# Designing a minibinder against a bacterial BrnT family toxin

BrnT family toxin, the target: MHITYDPEKNQRNINERGLAFDDAAFFEFATALIAKDDRKEYGEIRYSALGILDGRVHALVFTLIPDGIRVISFRKANKREVQRYGTVK

Starting binder: NEEDEEERKILEAEQLAGKFVHYIKKLGSLIREKKFDNPELMEELKETFNELKKKIKKIDDKDAKELFEIAKKAYEEYKRKYRAYQRNPKLFQ

Structure prediction before any mutation:
């Protein structure tokens, strides 16, 4: 899977969260909860996902590209998001 | 009650969208890697597509349906290239 992103945002995420955007390659999309992110007019379609990375729920915002994704933001899920993900069976 | 059923419908659509994104990315990787020489894989992809198609018919969610259309286009592209490979594999080397 091809992962792209803004290098400056990626470095900031590493520095602040210890989480590289390249790790989105291992994000479990098949069991994720995904919705269109329509909070603003971005000029592009963005998706918001709650899913598993390394056994923990993460929040990923991304766009689709032909053979992968472009990562916009990536972080561990907060308590409410973990709870929401856990209601799925 | 209505609130629980509405949330259940939203969660169901979001789960299906996860399966669509996974399927789209799998097909994209297969096309990029030119993996067109496995009939069992082609059959598996067809079965998965038919399952996803059945599931989306039960969903009244515009965004999930739009994402399914992207998955459908990816499947149709893979299928076209798979068939072309069967006719003349040397064109892919």
């Amino acid at each position: 899977m091809h992962i792209t992103y803004d290098p400056e945002k990626n470095q900031r995420n590493i520095n602040e969260r210890g989480l590289a955007f390249d790790d989105a390659a291992f994000f479990e999309f098949a069991t994720a909860l995904i919705a269109k992110d329509d909070r603003k007019e971005y000029g592009e379609i963005r998706y918001s996902a709650l899913g598993i990375l390394d056994g923990r729920v993460h929040a990923l915002v991304f766009t689709l590209i032909p053979d992968g994704i472009r990562v916009i933001s990536f972080r561990k899920a907060n308590k409410r998001e973990v709870q929401r993900y856990g209601t799925v069976k | 009650n209505e609130e629980d059923e509405e949330e259940r419908k939203i969660l169901e659509a979001e789960q299906l969208a996860g399966k669509f994104v996974h399927y789209i990315k799998k097909l994209g990787s297969l096309i990029r890697e030119k993996k067109f020489d496995n009939p069992e894989l082609m059959e598996e992809l067809k079965e998965t597509f038919n399952e996803l198609k059945k599931k989306i018919k039960k969903i009244d969610d515009k965004d999930a349906k739009e994402l399914f259309e992207i998955a459908k286009k990816a499947y149709e592209e893979y299928k076209r290239k798979y068939r072309a490979y069967q006719r003349n594999p040397k064109l892919f080397q």

All structures and binding effects described here are computed estimates that would need confirming by experiment.

## Helix 3 and the target-facing side of helix 1

Round 1. Is L67S, in the binder's helix 3, harmful or helpful?

Result: Very harmful, by prediction, compared with the parent (the best design so far, here the starting binder). Binder Leu67 rests against target Tyr47, whereas the serine variant has no reliable modelled placement. A small polar side chain probably cannot replace leucine against the aromatic ring.

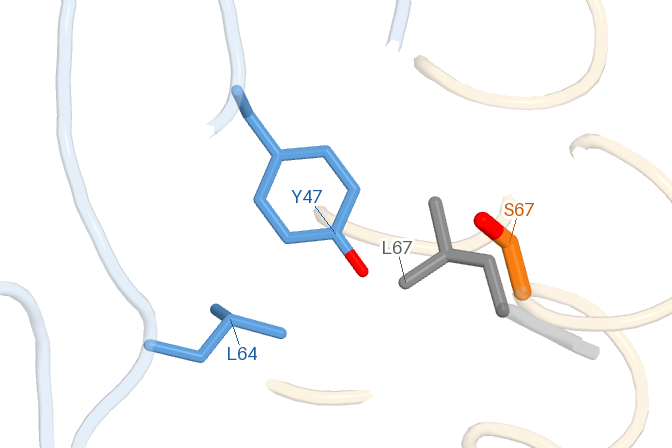
L67S beside target Tyr47 and Leu64, with the old side chain gray, the new one orange and target residues blue. Here and below, any dashes link polar atoms that lie close in one sampled model; the text follows the consensus of the predictions, so the two can differ.

Round 2. Would you expect I10H with E14D, both in helix 1, to help the binder engage the target?

Result: No, they should hinder engagement severely. Binder Ile10 only grazes target Arg84, but Glu14 lies along target Leu33, Ile34 and Ala35, shares a backbone hydrogen bond with Ile34 and forms a salt bridge with Arg84. The variant cannot be placed with confidence. Aspartate may be too short, though neither substitution is tested alone.

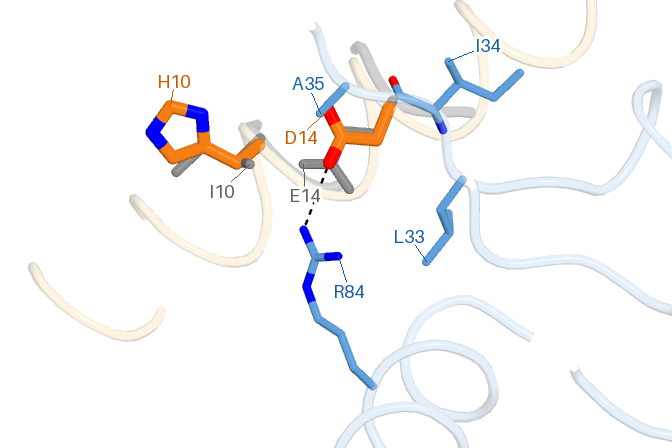
I10H and E14D with target Leu33, Ile34, Ala35 and Arg84.

Round 3. Would H22M, further along helix 1, make the binder better?

Result: Probably not; it looks far worse. The parent's His22 sits against target Phe29 and Ala30, and with methionine no convincing complex emerges. A flat ring may suit this spot better than a flexible chain.

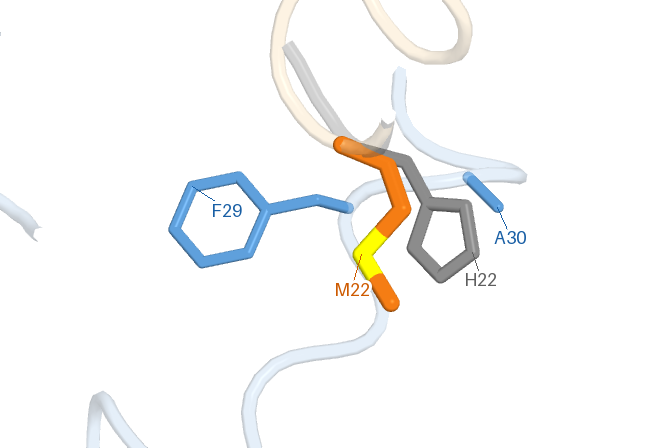
H22M beside target Phe29 and Ala30.

## Around target Ile34

Round 4. Is binding gained or reduced with E14F?

Result: Reduced, in the prediction. Binder Phe14 keeps the contacts with target Leu33, Ile34 and Ala35, including the backbone hydrogen bond, and binder Lys25 newly reaches target Ile69. The salt bridge from position 14 to target Arg84 disappears, which may contribute to the decline, as may the ring's bulk.

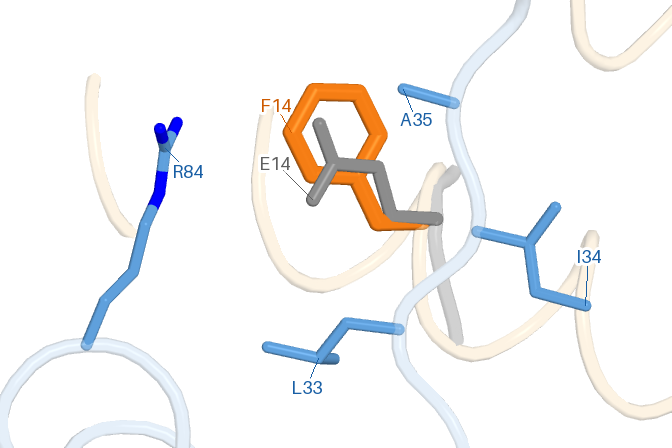
E14F with target Leu33, Ile34, Ala35 and Arg84.

Round 5. With E14K and G18A, does the binder become less sticky toward the target?

Result: Yes, it is predicted to be much less sticky. The parent's Gly18, a helical turn from Glu14, lightly brushes target Phe29, Ala30, Ala32 and Ile34. The variant has no dependable bound structure. Alanine may crowd this close approach, and lysine brings positive charge near target Arg84, but this round cannot separate the two effects.

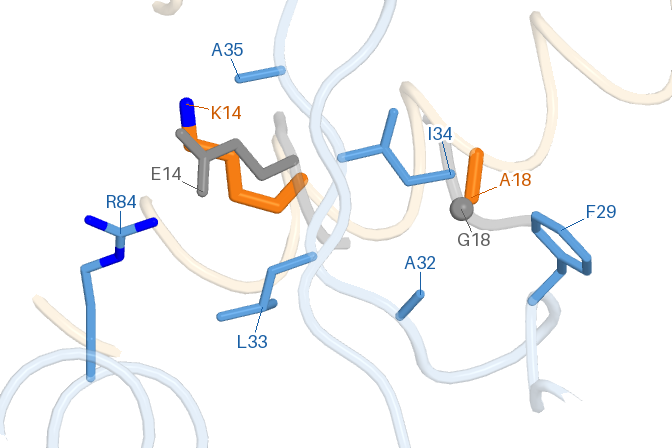
E14K and G18A with target Phe29, Ala32, Leu33, Ile34, Ala35 and Arg84.

Round 6. What does E14P, together with I70Y in helix 3, do to affinity?

Result: It sharply reduces predicted affinity. Binder Pro14 retains target Leu33 and the backbone bond to Ile34, but gives up the packing against Ile34 and Ala35 and the Arg84 salt bridge. Binder Ile70 only skims target Tyr47 and Leu64, while Tyr70 leans on Leu64. Elsewhere, binder Glu7 meets target Thr87, and binder Arg32 stops packing against target Asp67.

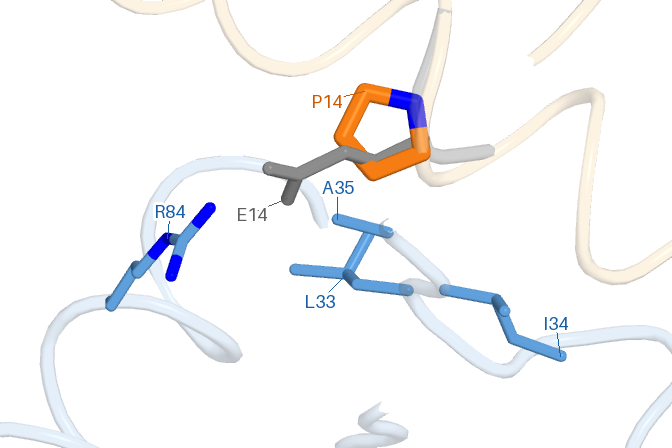
E14P with target Leu33, Ile34, Ala35 and Arg84.

Round 7. Is V21L in helix 1, paired with I70K, harmful or helpful?

Result: Strongly harmful, the prediction suggests. Binder Leu21 keeps valine's partners, target Phe29, Ile34 and Phe62, and adds Leu64, which binder Lys70 also reaches. However, binder Gln15 loses target Val88, and binder Lys25 loses target Phe29. The new contacts may come at the expense of how helix 1 sits.

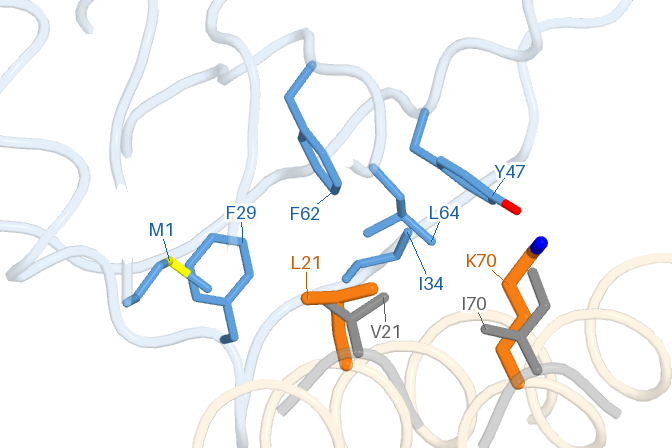
V21L and I70K with target Met1, Phe29, Ile34, Tyr47, Phe62 and Leu64.

Round 8. Would you expect V21L alone to help the binder engage the target?

Result: No, it should greatly hinder engagement. Binder Val21 nestles among target Phe29, Ile34 and Phe62, but the leucine variant yields no trustworthy complex. Both residues are hydrophobic, so size or shape is the likely problem. This substitution could be enough to account for round 7.

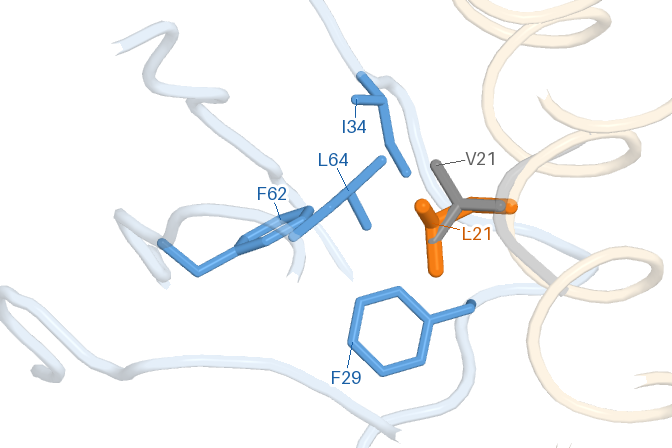
V21L among target Phe29, Ile34, Phe62 and Leu64.

Round 9. Would E14P by itself make the binder better?

Result: Probably not; it looks much worse, even without I70Y. Binder Pro14 again keeps only the contact with target Leu33 and the backbone bond to Ile34. Its compact ring probably cannot cover the target strand as a longer side chain does, and proline also tends to distort helices.

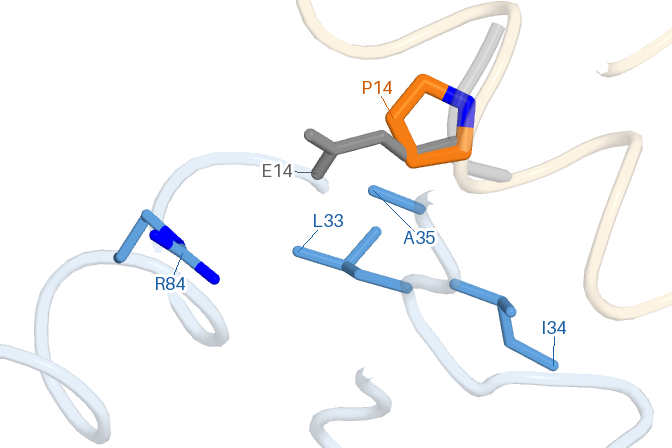
E14P beside target Leu33, Ile34, Ala35 and Arg84.

Round 10. Is binding gained or reduced with E14K and R32M, both in helix 1?

Result: Neither; predicted binding is about unchanged, and the starting binder remains the parent. Binder Lys14 preserves the packing along target Leu33 to Ala35 and the backbone bond, without the Arg84 salt bridge. Binder Met32 still touches target Asp67 but cannot pair with its charge. Binder Glu7 and Leu11 lose their contacts with target Arg84, while binder Ser29 gains a hydrogen bond to the backbone of target Met1.

The salt bridge at position 14 thus seems dispensable in this combination, which casts suspicion on G18A in round 5, although R32M could be masking a cost here.

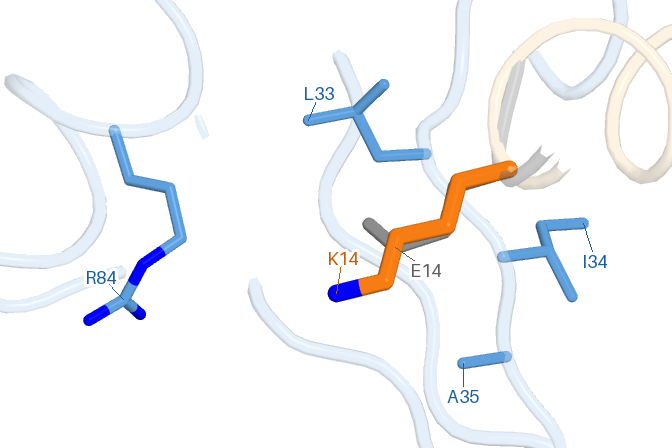
E14K with target Leu33, Ile34, Ala35 and Arg84.

Round 11. With A17M in helix 1, does the binder become less sticky toward the target?

Result: No, it is predicted to become stickier, and this variant is the new parent. Binder Ala17 touches only target Ile34, whereas Met17 also extends to Ala35 and Tyr47. The longer, flexible side chain probably buries nonpolar surface that alanine leaves uncovered.

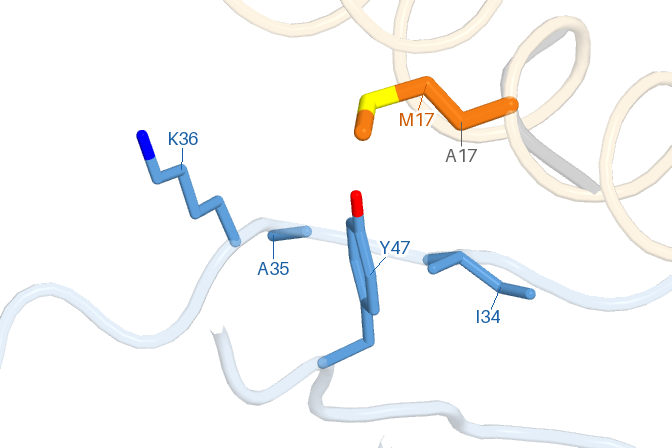
A17M with target Ile34, Ala35, Lys36 and Tyr47.

## Around target Phe29

Round 12. What do K25L and R32G, both in helix 1, do to affinity?

Result: They raise predicted affinity, and both join A17M in the parent. Binder Leu25 keeps lysine's contacts with target Met1 and Phe29 and adds Gly68 and Ile69. Binder Gly32 gives up arginine's packing and salt bridge with target Asp67, leaving no lasting contact. Leucine's fit to a nonpolar patch is a plausible explanation, but neither substitution is isolated, so the credit belongs to the pair.

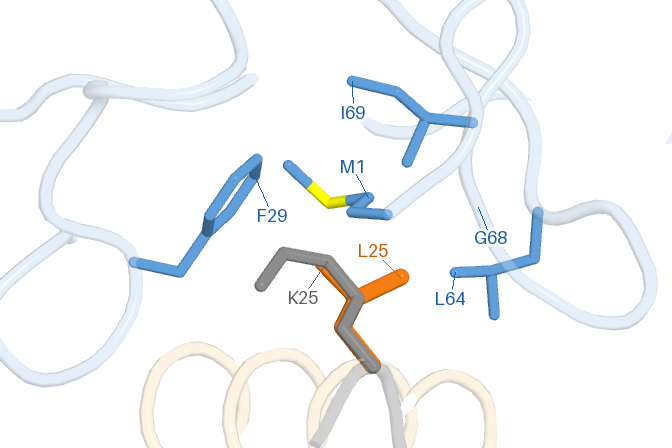
K25L with target Met1, Phe29, Leu64, Gly68 and Ile69.

Round 13. Is G18F harmful or helpful?

Result: Very harmful, according to the prediction. Where glycine only brushes the surface, binder Phe18 presses against target Ile34 and Ala35, and the binder shifts. Its Val21 gains target Tyr47 and Leu64, and its Leu25 gains Phe62. Meanwhile, binder Glu7 and Leu11 lose target Arg84, and binder Glu14 loses target Leu33. There seems to be too little room at position 18, consistent with the suspicion about G18A.

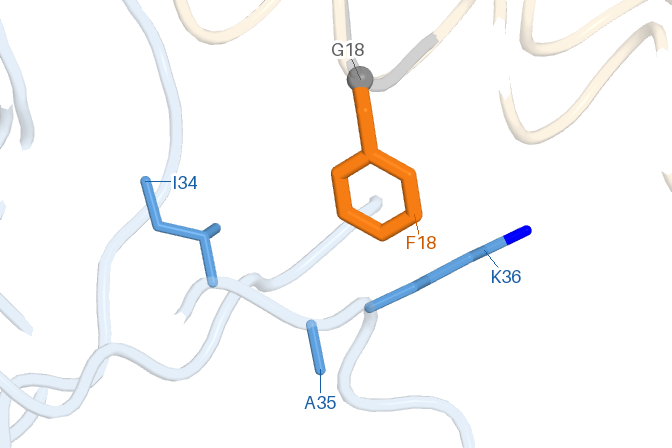
G18F with target Ile34, Ala35 and Lys36, the old binder overlaid on the new pose.

## The rim: target Arg84, Leu64 and Met1

Round 14. Would you expect E7D in helix 1 and I70R in helix 3 to help the binder engage the target?

Result: No, modelled engagement is about the same, and the parent stays. The shorter binder Asp7 loses glutamate's salt bridge to target Arg84. Binder Ile70 barely reaches target Tyr47, while Arg70 lies against target Leu64, as binder Leu25 now does too. These changes may offset one another, or each may matter little.

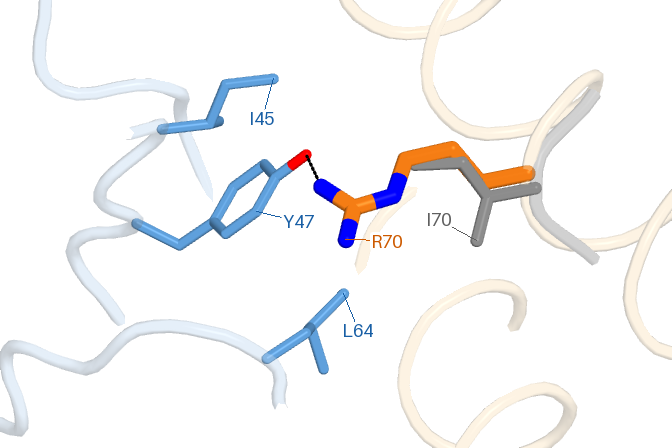
I70R with target Ile45, Tyr47 and Leu64.

Round 15. Would S29N, in the binder's helix 1, make it better?

Result: Probably not; it looks unchanged and is not kept. Binder Ser29 and Asn29 each form a hydrogen bond to the backbone of target Met1, so either small polar side chain appears to fit.

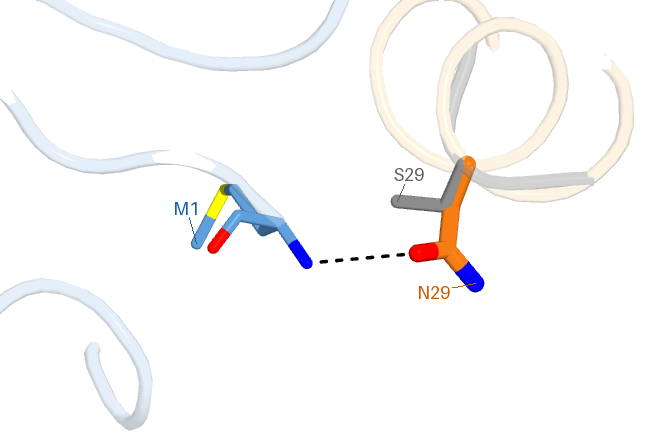
S29N beside target Met1.

Round 16. Is binding gained or reduced with I10T?

Result: Neither; computed binding is essentially level, so the parent keeps Ile10. Both isoleucine and threonine make only glancing contact with target Arg84, suggesting that this position contributes little. That hints at E14D as the problem in round 2, although histidine could behave differently from threonine.

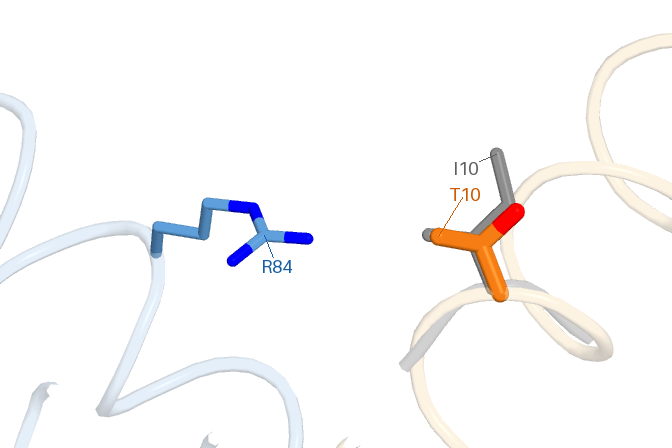
I10T beside target Arg84.

Round 17. With S29F, does the binder become less sticky toward the target?

Result: No, it is expected to be about equally sticky, and the parent is retained. The binder's new phenylalanine cannot make serine's hydrogen bond to target Met1 and scarcely touches that residue. The bond therefore seems to add little.

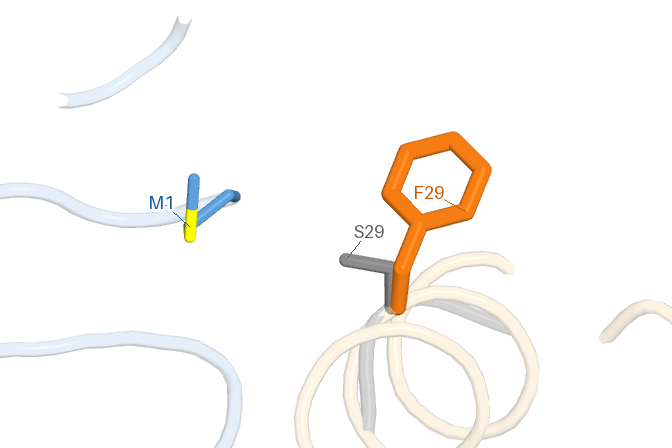
S29F beside target Met1.

## The interface as a whole

The best design is the round 12 variant, carrying A17M, K25L and R32G. It is predicted to be far better than the starting binder, and its interface is modelled with confidence.

Its sequence: NEEDEEERKILEAEQLMGKFVHYILKLGSLIGEKKFDNPELMEELKETFNELKKKIKKIDDKDAKELFEIAKKAYEEYKRKYRAYQRNPKLFQ

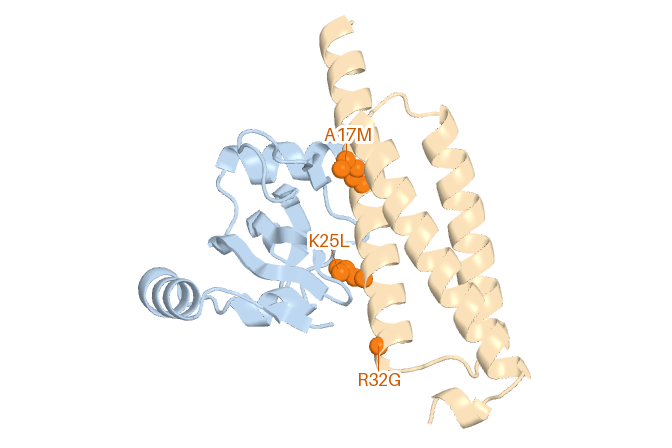
The whole complex, with the target pale blue, the binder pale orange and the side chains that differ from the start as orange spheres.

What does this target want from a binder?

The predictions favor a helix with closely fitted nonpolar side chains over target Phe29, Ile34 and their neighbors. On the binder, that means a long, flexible methionine at 17, a compact valine at 21 and leucine at 25, the last supported only together with Gly32. They also favor keeping binder Gly18 where space is tight, His22 against target Phe29 and Ala30, and Leu67 against target Tyr47.

At binder position 14, they favor a side chain long enough to lie along target Leu33 to Ala35. Glutamate does so while pairing with target Arg84, though lysine is tolerated alongside R32M. Binder Leu11 and Gln15 cover target Leu33 and Val88, and binder Asp63 and Glu66 meet target Lys36, but their importance is untested. Binder positions 7, 10, 29 and 70 accept some substitutions with no clear predicted gain.

The changes to avoid, by these predictions, are bulk at 18, leucine at 21, methionine at 22, serine at 67, and proline, phenylalanine or possibly aspartate at 14. New contacts appear to be worth little if they disturb the seating of helix 1.